Biochemist: The target is 8-oxo-dGTP diphosphatase from unclassified Candidatus Omnitrophota.

Its sequence is: MKPHLDVVAGLIKQGDKILISQRKENDTFGLLWEFPGGKIEEGESLEEALKREIKEELGVEIKSKKLIHTFEDETEKLKITVYLLEGEITKGKLQALECNNFAMVSLEKLKEFELAPVDKKILHFLQCNYKATPPEEN

The starting minibinder is: MKFTKEELKELKDEMLDGDNSPSELKEFVKKEVEKILEAPSAEEIYEKLIDLIEELQMYYSSKRLRQVKELIKKKYEESKQ

Structural biologist: All structures and effects on binding here are computed predictions, untested by experiment.

Biochemist: How does the binder fare in the first round, with S23N + E32R?

Structural biologist: It scores below the start, which remains our template, the best design so far. Loop position 23 grazes target E42 either way. In helix 2, the new arginine puts a positive charge near target K77, so repulsion is plausible, though neither mutation is isolated.

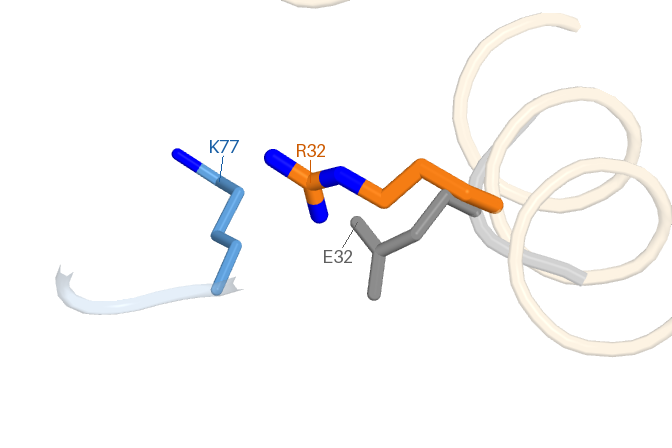
E32R beside target K77, with the old side chain gray, the new one orange and target residues blue. Throughout, dashed lines are the polar contacts of just the one model drawn; the text counts only contacts that most of the models share.

Biochemist: What about Q57H?

Structural biologist: It scores about level with the template and is not kept. In helix 3, histidine preserves glutamine's hydrogen bonds to target T28 and the backbone bond to target R23. The bond to target D27 goes, but may be dispensable or offset by new contacts nearby.

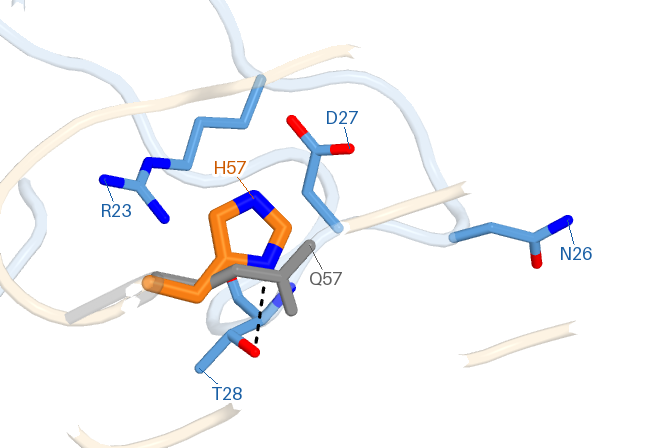
Q57H with target R23, N26, D27 and T28.

Biochemist: And R66K?

Structural biologist: That is predicted to bind worse. From helix 4, arginine lies against target K24 and forms salt bridges with target D27 and E98. Lysine retains only D27, suggesting that arginine's reach and broad charged tip matter beyond charge alone.

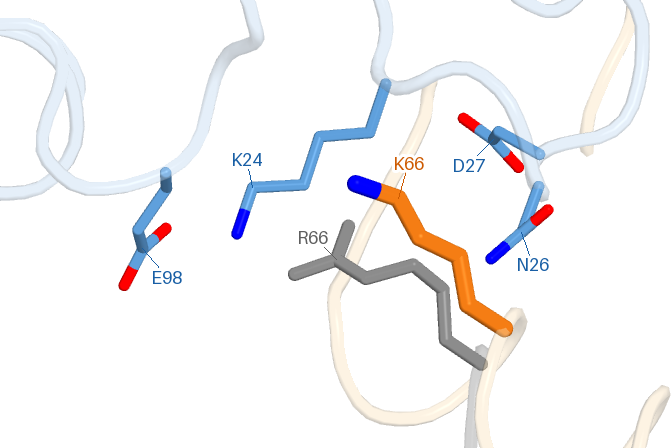
R66K with target K24, N26, D27 and E98.

Biochemist: What does D19V + F28L do?

Structural biologist: The pair is inferior by the score. In helix 2, phenylalanine rests against target P3 and K77, while the smaller leucine keeps just P3. V19 only brushes target K39, and its loop neighbors lose hydrogen bonds to target K39 and E42. Either change could be responsible.

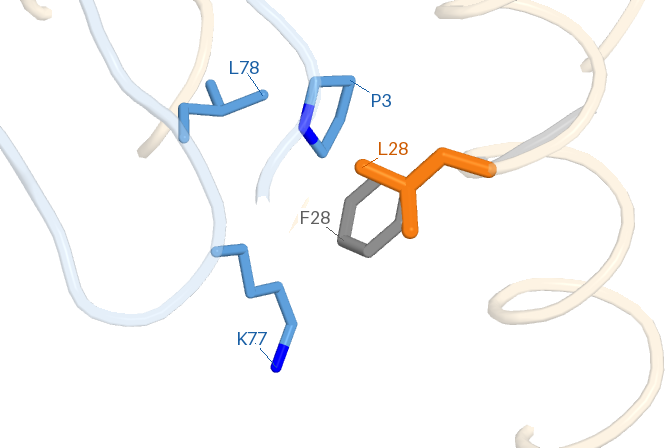
F28L with target P3, K77 and L78.

Biochemist: How about N20D + P22K?

Structural biologist: This scores above the template and replaces it. In the loop, N20 touches target E41 and shares a backbone hydrogen bond with target E42; D20 instead lies against E42 despite their like charges. K22 makes no lasting contact, and the proline had little. Binder L25 gains contact with target L5, but the contacts do not clearly explain the improvement.

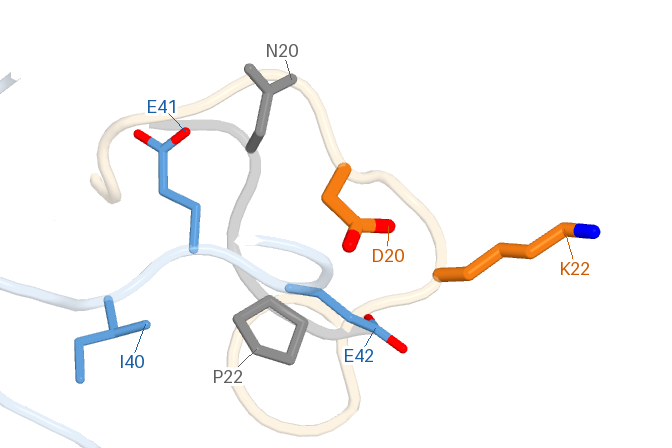
N20D + P22K with target I40, E41 and E42.

Biochemist: What happens with E54D?

Structural biologist: It is predicted to bind better and is carried forward. Glutamate in helix 3 only skims target T28, whereas aspartate hydrogen-bonds to it. The shorter side chain probably places the same acidic group where the threonine can meet it. Binder S61 also gains a hydrogen bond to target D27.

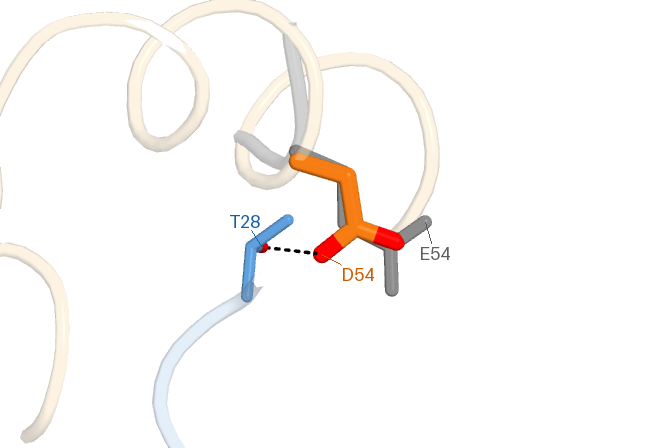
E54D beside target T28.

Biochemist: And F28L + S61L?

Structural biologist: The score is essentially unchanged, so the template stays. This time L28 keeps all of phenylalanine's partners, target P3, K77 and L78. In the loop after helix 3, L61 trades serine's hydrogen bond to target D27 for packing against target R23 and D27, possibly an even exchange.

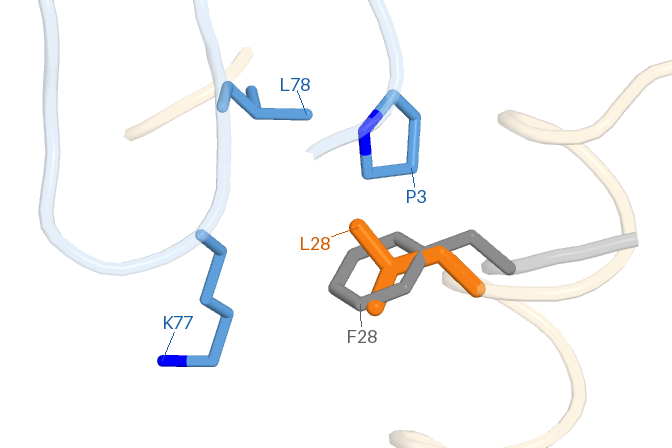
F28L with target P3, K77 and L78.

Biochemist: Where does D20L land?

Structural biologist: It scores far below the template. Leucine gives up the contact with target E42 and scarcely reaches target K39. Binder L25 also loses target L5, and helix 3 contacts shift. A hydrophobic residue in this loop may alter how the whole binder sits.

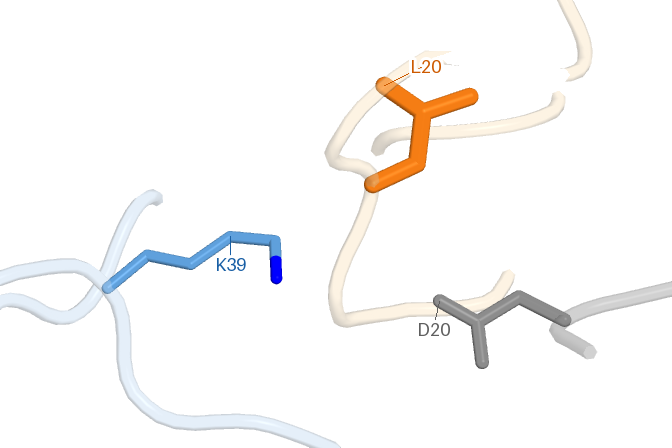
D20L near target K39, with the old binder laid onto the new pose.

Biochemist: What comes of Y59M + K69E?

Structural biologist: Predicted binding is much worse. Y59 in helix 3 nestles among target L5, T75, I80 and V118 and hydrogen-bonds to target D73. Methionine keeps the hydrophobic partners but loses D73 and T75. In helix 4, the charge reversal at 69 removes a hydrogen bond to target T28. Both losses may contribute.

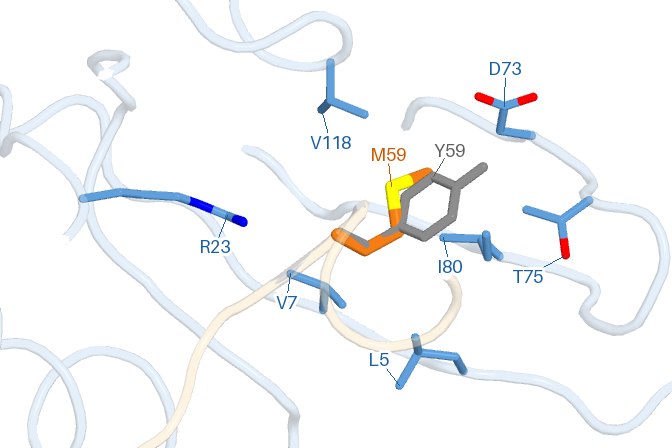
Y59M with target L5, V7, R23, D73, T75, I80 and V118.

Biochemist: How does L37R compare?

Structural biologist: It scores about the same and is left behind. Neither side chain at this helix 2 position engages the target steadily, which probably explains the indifference, although some loop contacts rearrange.

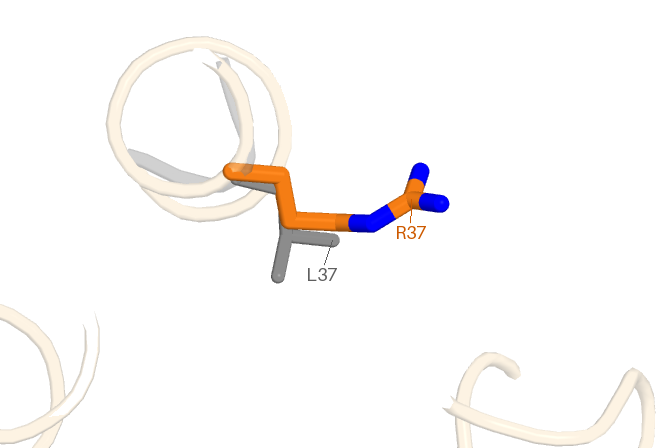
L37R, with no target residue close enough to draw.

Biochemist: And the round with D20N + Y59Q?

Structural biologist: That variant is inferior by the score. N20 recovers its contacts with target E41 and E42, but Q59 holds only target L5 and I80, losing D73, T75 and V118. As with methionine, I infer that this site prefers a large ring with a polar tip, though neither tyrosine replacement comes alone.

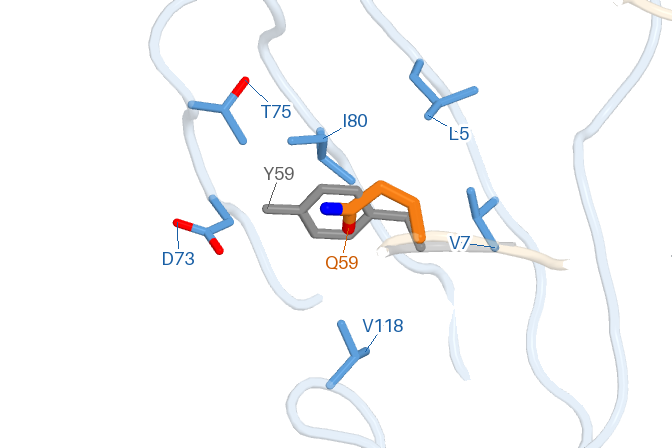
Y59Q with target L5, V7, D73, T75, I80 and V118.

Biochemist: What is the result for M58R + Y60P?

Structural biologist: It is predicted to bind worse. R58 in helix 3 still leans on target F29, as methionine does. In the following loop, Y60 covers target L5, V7, G38 and K39, while proline reaches only G38. Binder Y59 also loses some packing, so proline may both remove surface and distort the neighboring backbone.

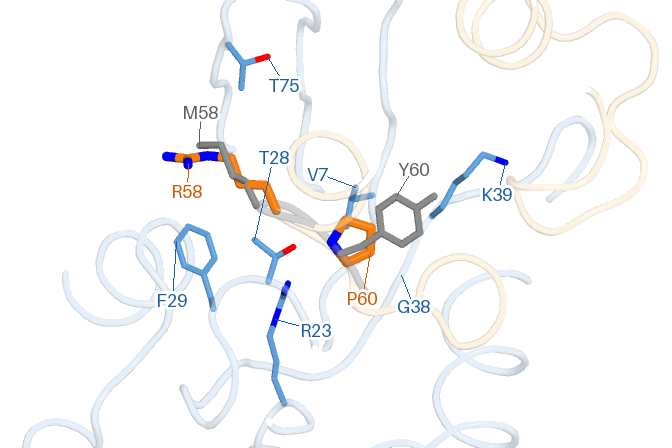
M58R + Y60P with target V7, R23, T28, F29, G38, K39 and T75.

Biochemist: What about G18N + E55V?

Structural biologist: It roughly ties with the template, which stays. Loop position 18 grazes target E41 before and after. In helix 3, valine keeps target L78 but loses glutamate's contact with target K77 and hydrogen bond to target T75. That bond therefore seems dispensable here.

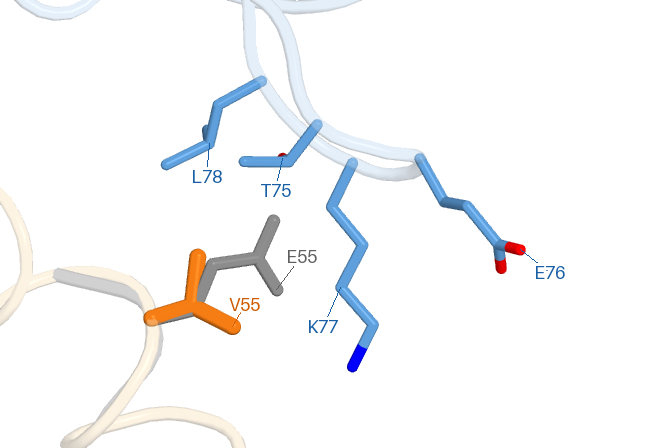
E55V with target T75, E76, K77 and L78.

Biochemist: How does Q57K + S61Q do?

Structural biologist: It scores below the template. K57 gains a salt bridge with target D27 but loses the hydrogen bonds to target T28, which histidine preserves. Q61 exchanges serine's bond to D27 for contact with target R23 and E34. The T28 bonds may be worth more than the salt bridge, but the pairing leaves that uncertain.

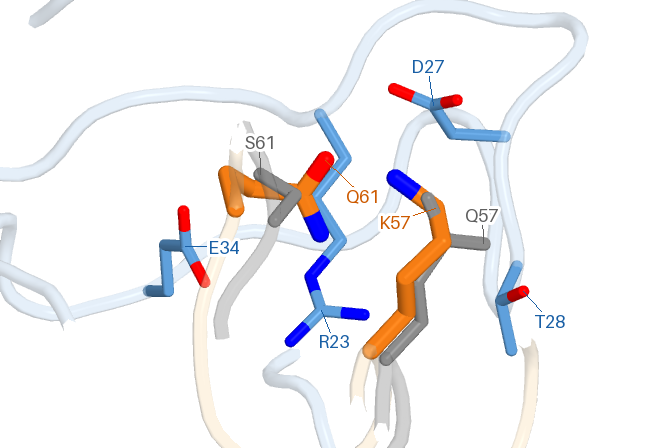
Q57K + S61Q with target R23, D27, T28 and E34.

Biochemist: And L56F + S61L?

Structural biologist: This pair is superior by the score and becomes the template. In helix 3, L56 hardly reaches target L5 and L78, while the larger phenylalanine settles against L78. L61 again swaps a hydrogen bond for packing against target R23 and D27, and binder M58 gains a backbone bond to R23. Fuller packing may explain the gain. Since S61L with F28L scores level, F56 is a tempting explanation, but no round isolates it.

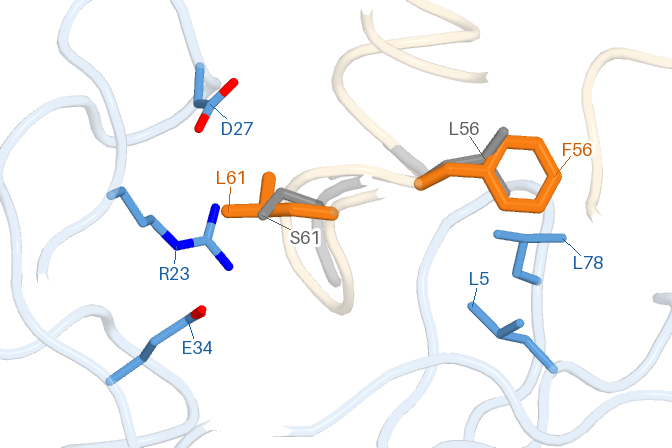
L56F + S61L with target L5, R23, D27, E34 and L78.

Biochemist: What does G18Y + E55D give?

Structural biologist: A design predicted to bind worse. Aspartate, presumably too short, loses target T75 and K77 and, unlike valine, holds no steady contact. Y18 meets target K39, but binder D17 loses its backbone bond to that lysine, and binder D20 leaves target E42. Either site could carry the cost.

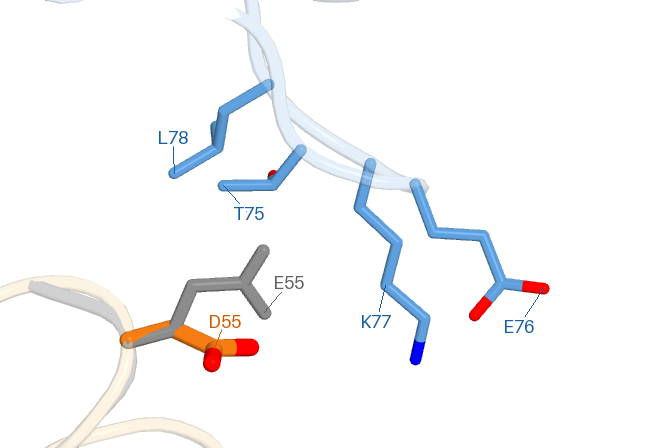
E55D with target T75, E76, K77 and L78.

Biochemist: How about K2A + Y60F?

Structural biologist: Predicted binding is about equal, and the template stands. Binder position 2, in a loop, makes no steady contact either way. F60 covers target L5, G38 and K39 just as tyrosine does, suggesting that the ring matters here and the hydroxyl adds little.

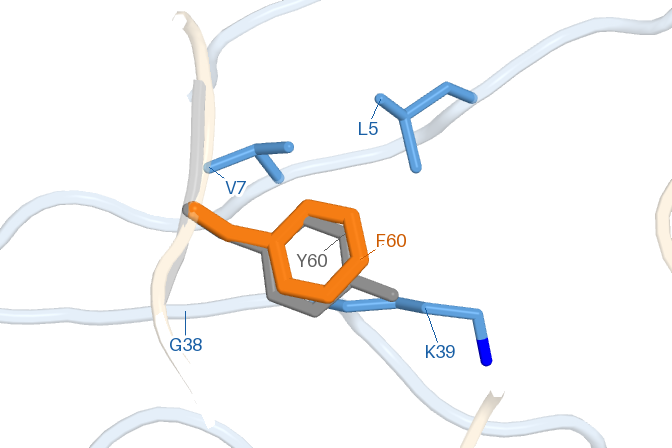
Y60F with target L5, V7, G38 and K39.

Biochemist: And E32M + R66Q?

Structural biologist: It is far inferior by the score. The variant cannot be placed reliably on the target, so its contacts are unknown. In the template, E32 only brushes target K77, whereas R66 forms a salt bridge with target D27 and a hydrogen bond to the backbone of target E98. Given R66K, losing arginine is the likelier cause.

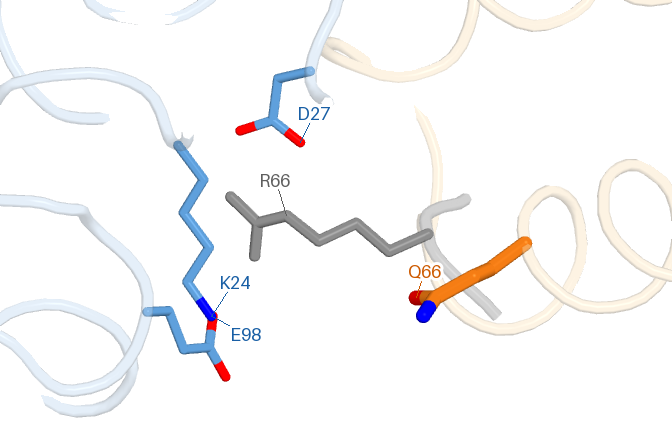
R66Q with target K24, D27 and E98, the variant laid onto the earlier design's pose.

Biochemist: What happens with G18A?

Structural biologist: It scores below the template. Alanine loses glycine's faint touch on target E41. As in the G18Y variant, binder D17 loses its bond to target K39 and binder D20 leaves target E42, though other loop contacts form. The loop seems to rearrange, but the level result with G18N + E55V argues against a strict need for glycine.

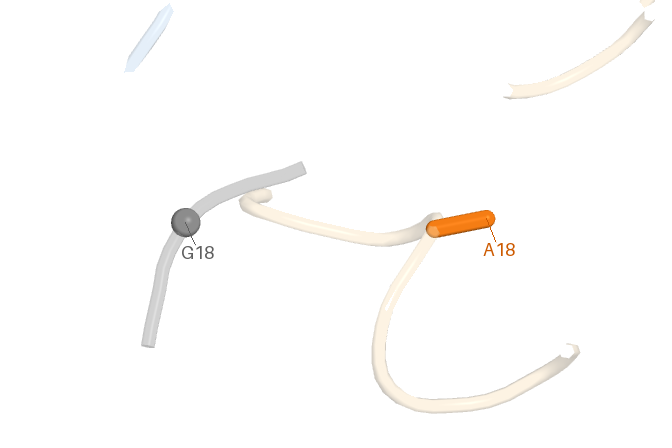
G18A, with the old binder laid onto the new pose and no target residue close enough to draw.

Biochemist: Which design is best overall?

Structural biologist: The one carrying N20D + P22K + E54D + L56F + S61L. It is predicted to bind far better than the start, and its interface is modeled with confidence.

Its sequence is: MKFTKEELKELKDEMLDGDDSKSELKEFVKKEVEKILEAPSAEEIYEKLIDLIDEFQMYYLSKRLRQVKELIKKKYEESKQ

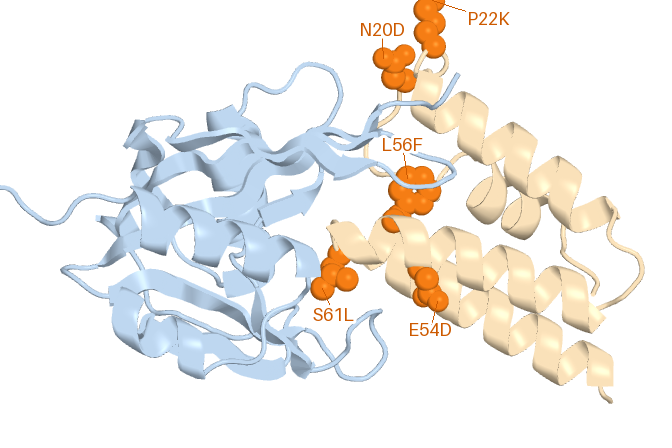
The whole final complex, with the target pale blue, the binder pale orange and side chains that differ from the start as orange spheres.

Biochemist: So what does this target want from a binder?

Structural biologist: The predictions favor an interface centered on helix 3 and the loop after it. Binder Y59 offers a ring to target L5, I80 and V118 and a hydroxyl to target D73. Position 60 suits either tyrosine or phenylalanine. Around them, binder M58 meets target F29, and F56 and L61 together add hydrophobic bulk against target L78 and R23. From helix 2, L25 and F28 cover target P3.

On the polar side, they favor a short acid at binder 54 and a hydrogen-bonding glutamine or histidine at 57, both facing target T28, plus arginine at 66 to span target D27 and E98. Binder 55 seems to need a side chain that stays in contact, as glutamate and valine do.

They disfavor lysine at binder 66, leucine at 20 and alanine at 18. Less certainly, because the evidence comes from paired mutations, they also disfavor replacing Y59 or introducing proline at 60, lysine at 57, glutamine at 66, or a positive charge at 32 beside target K77.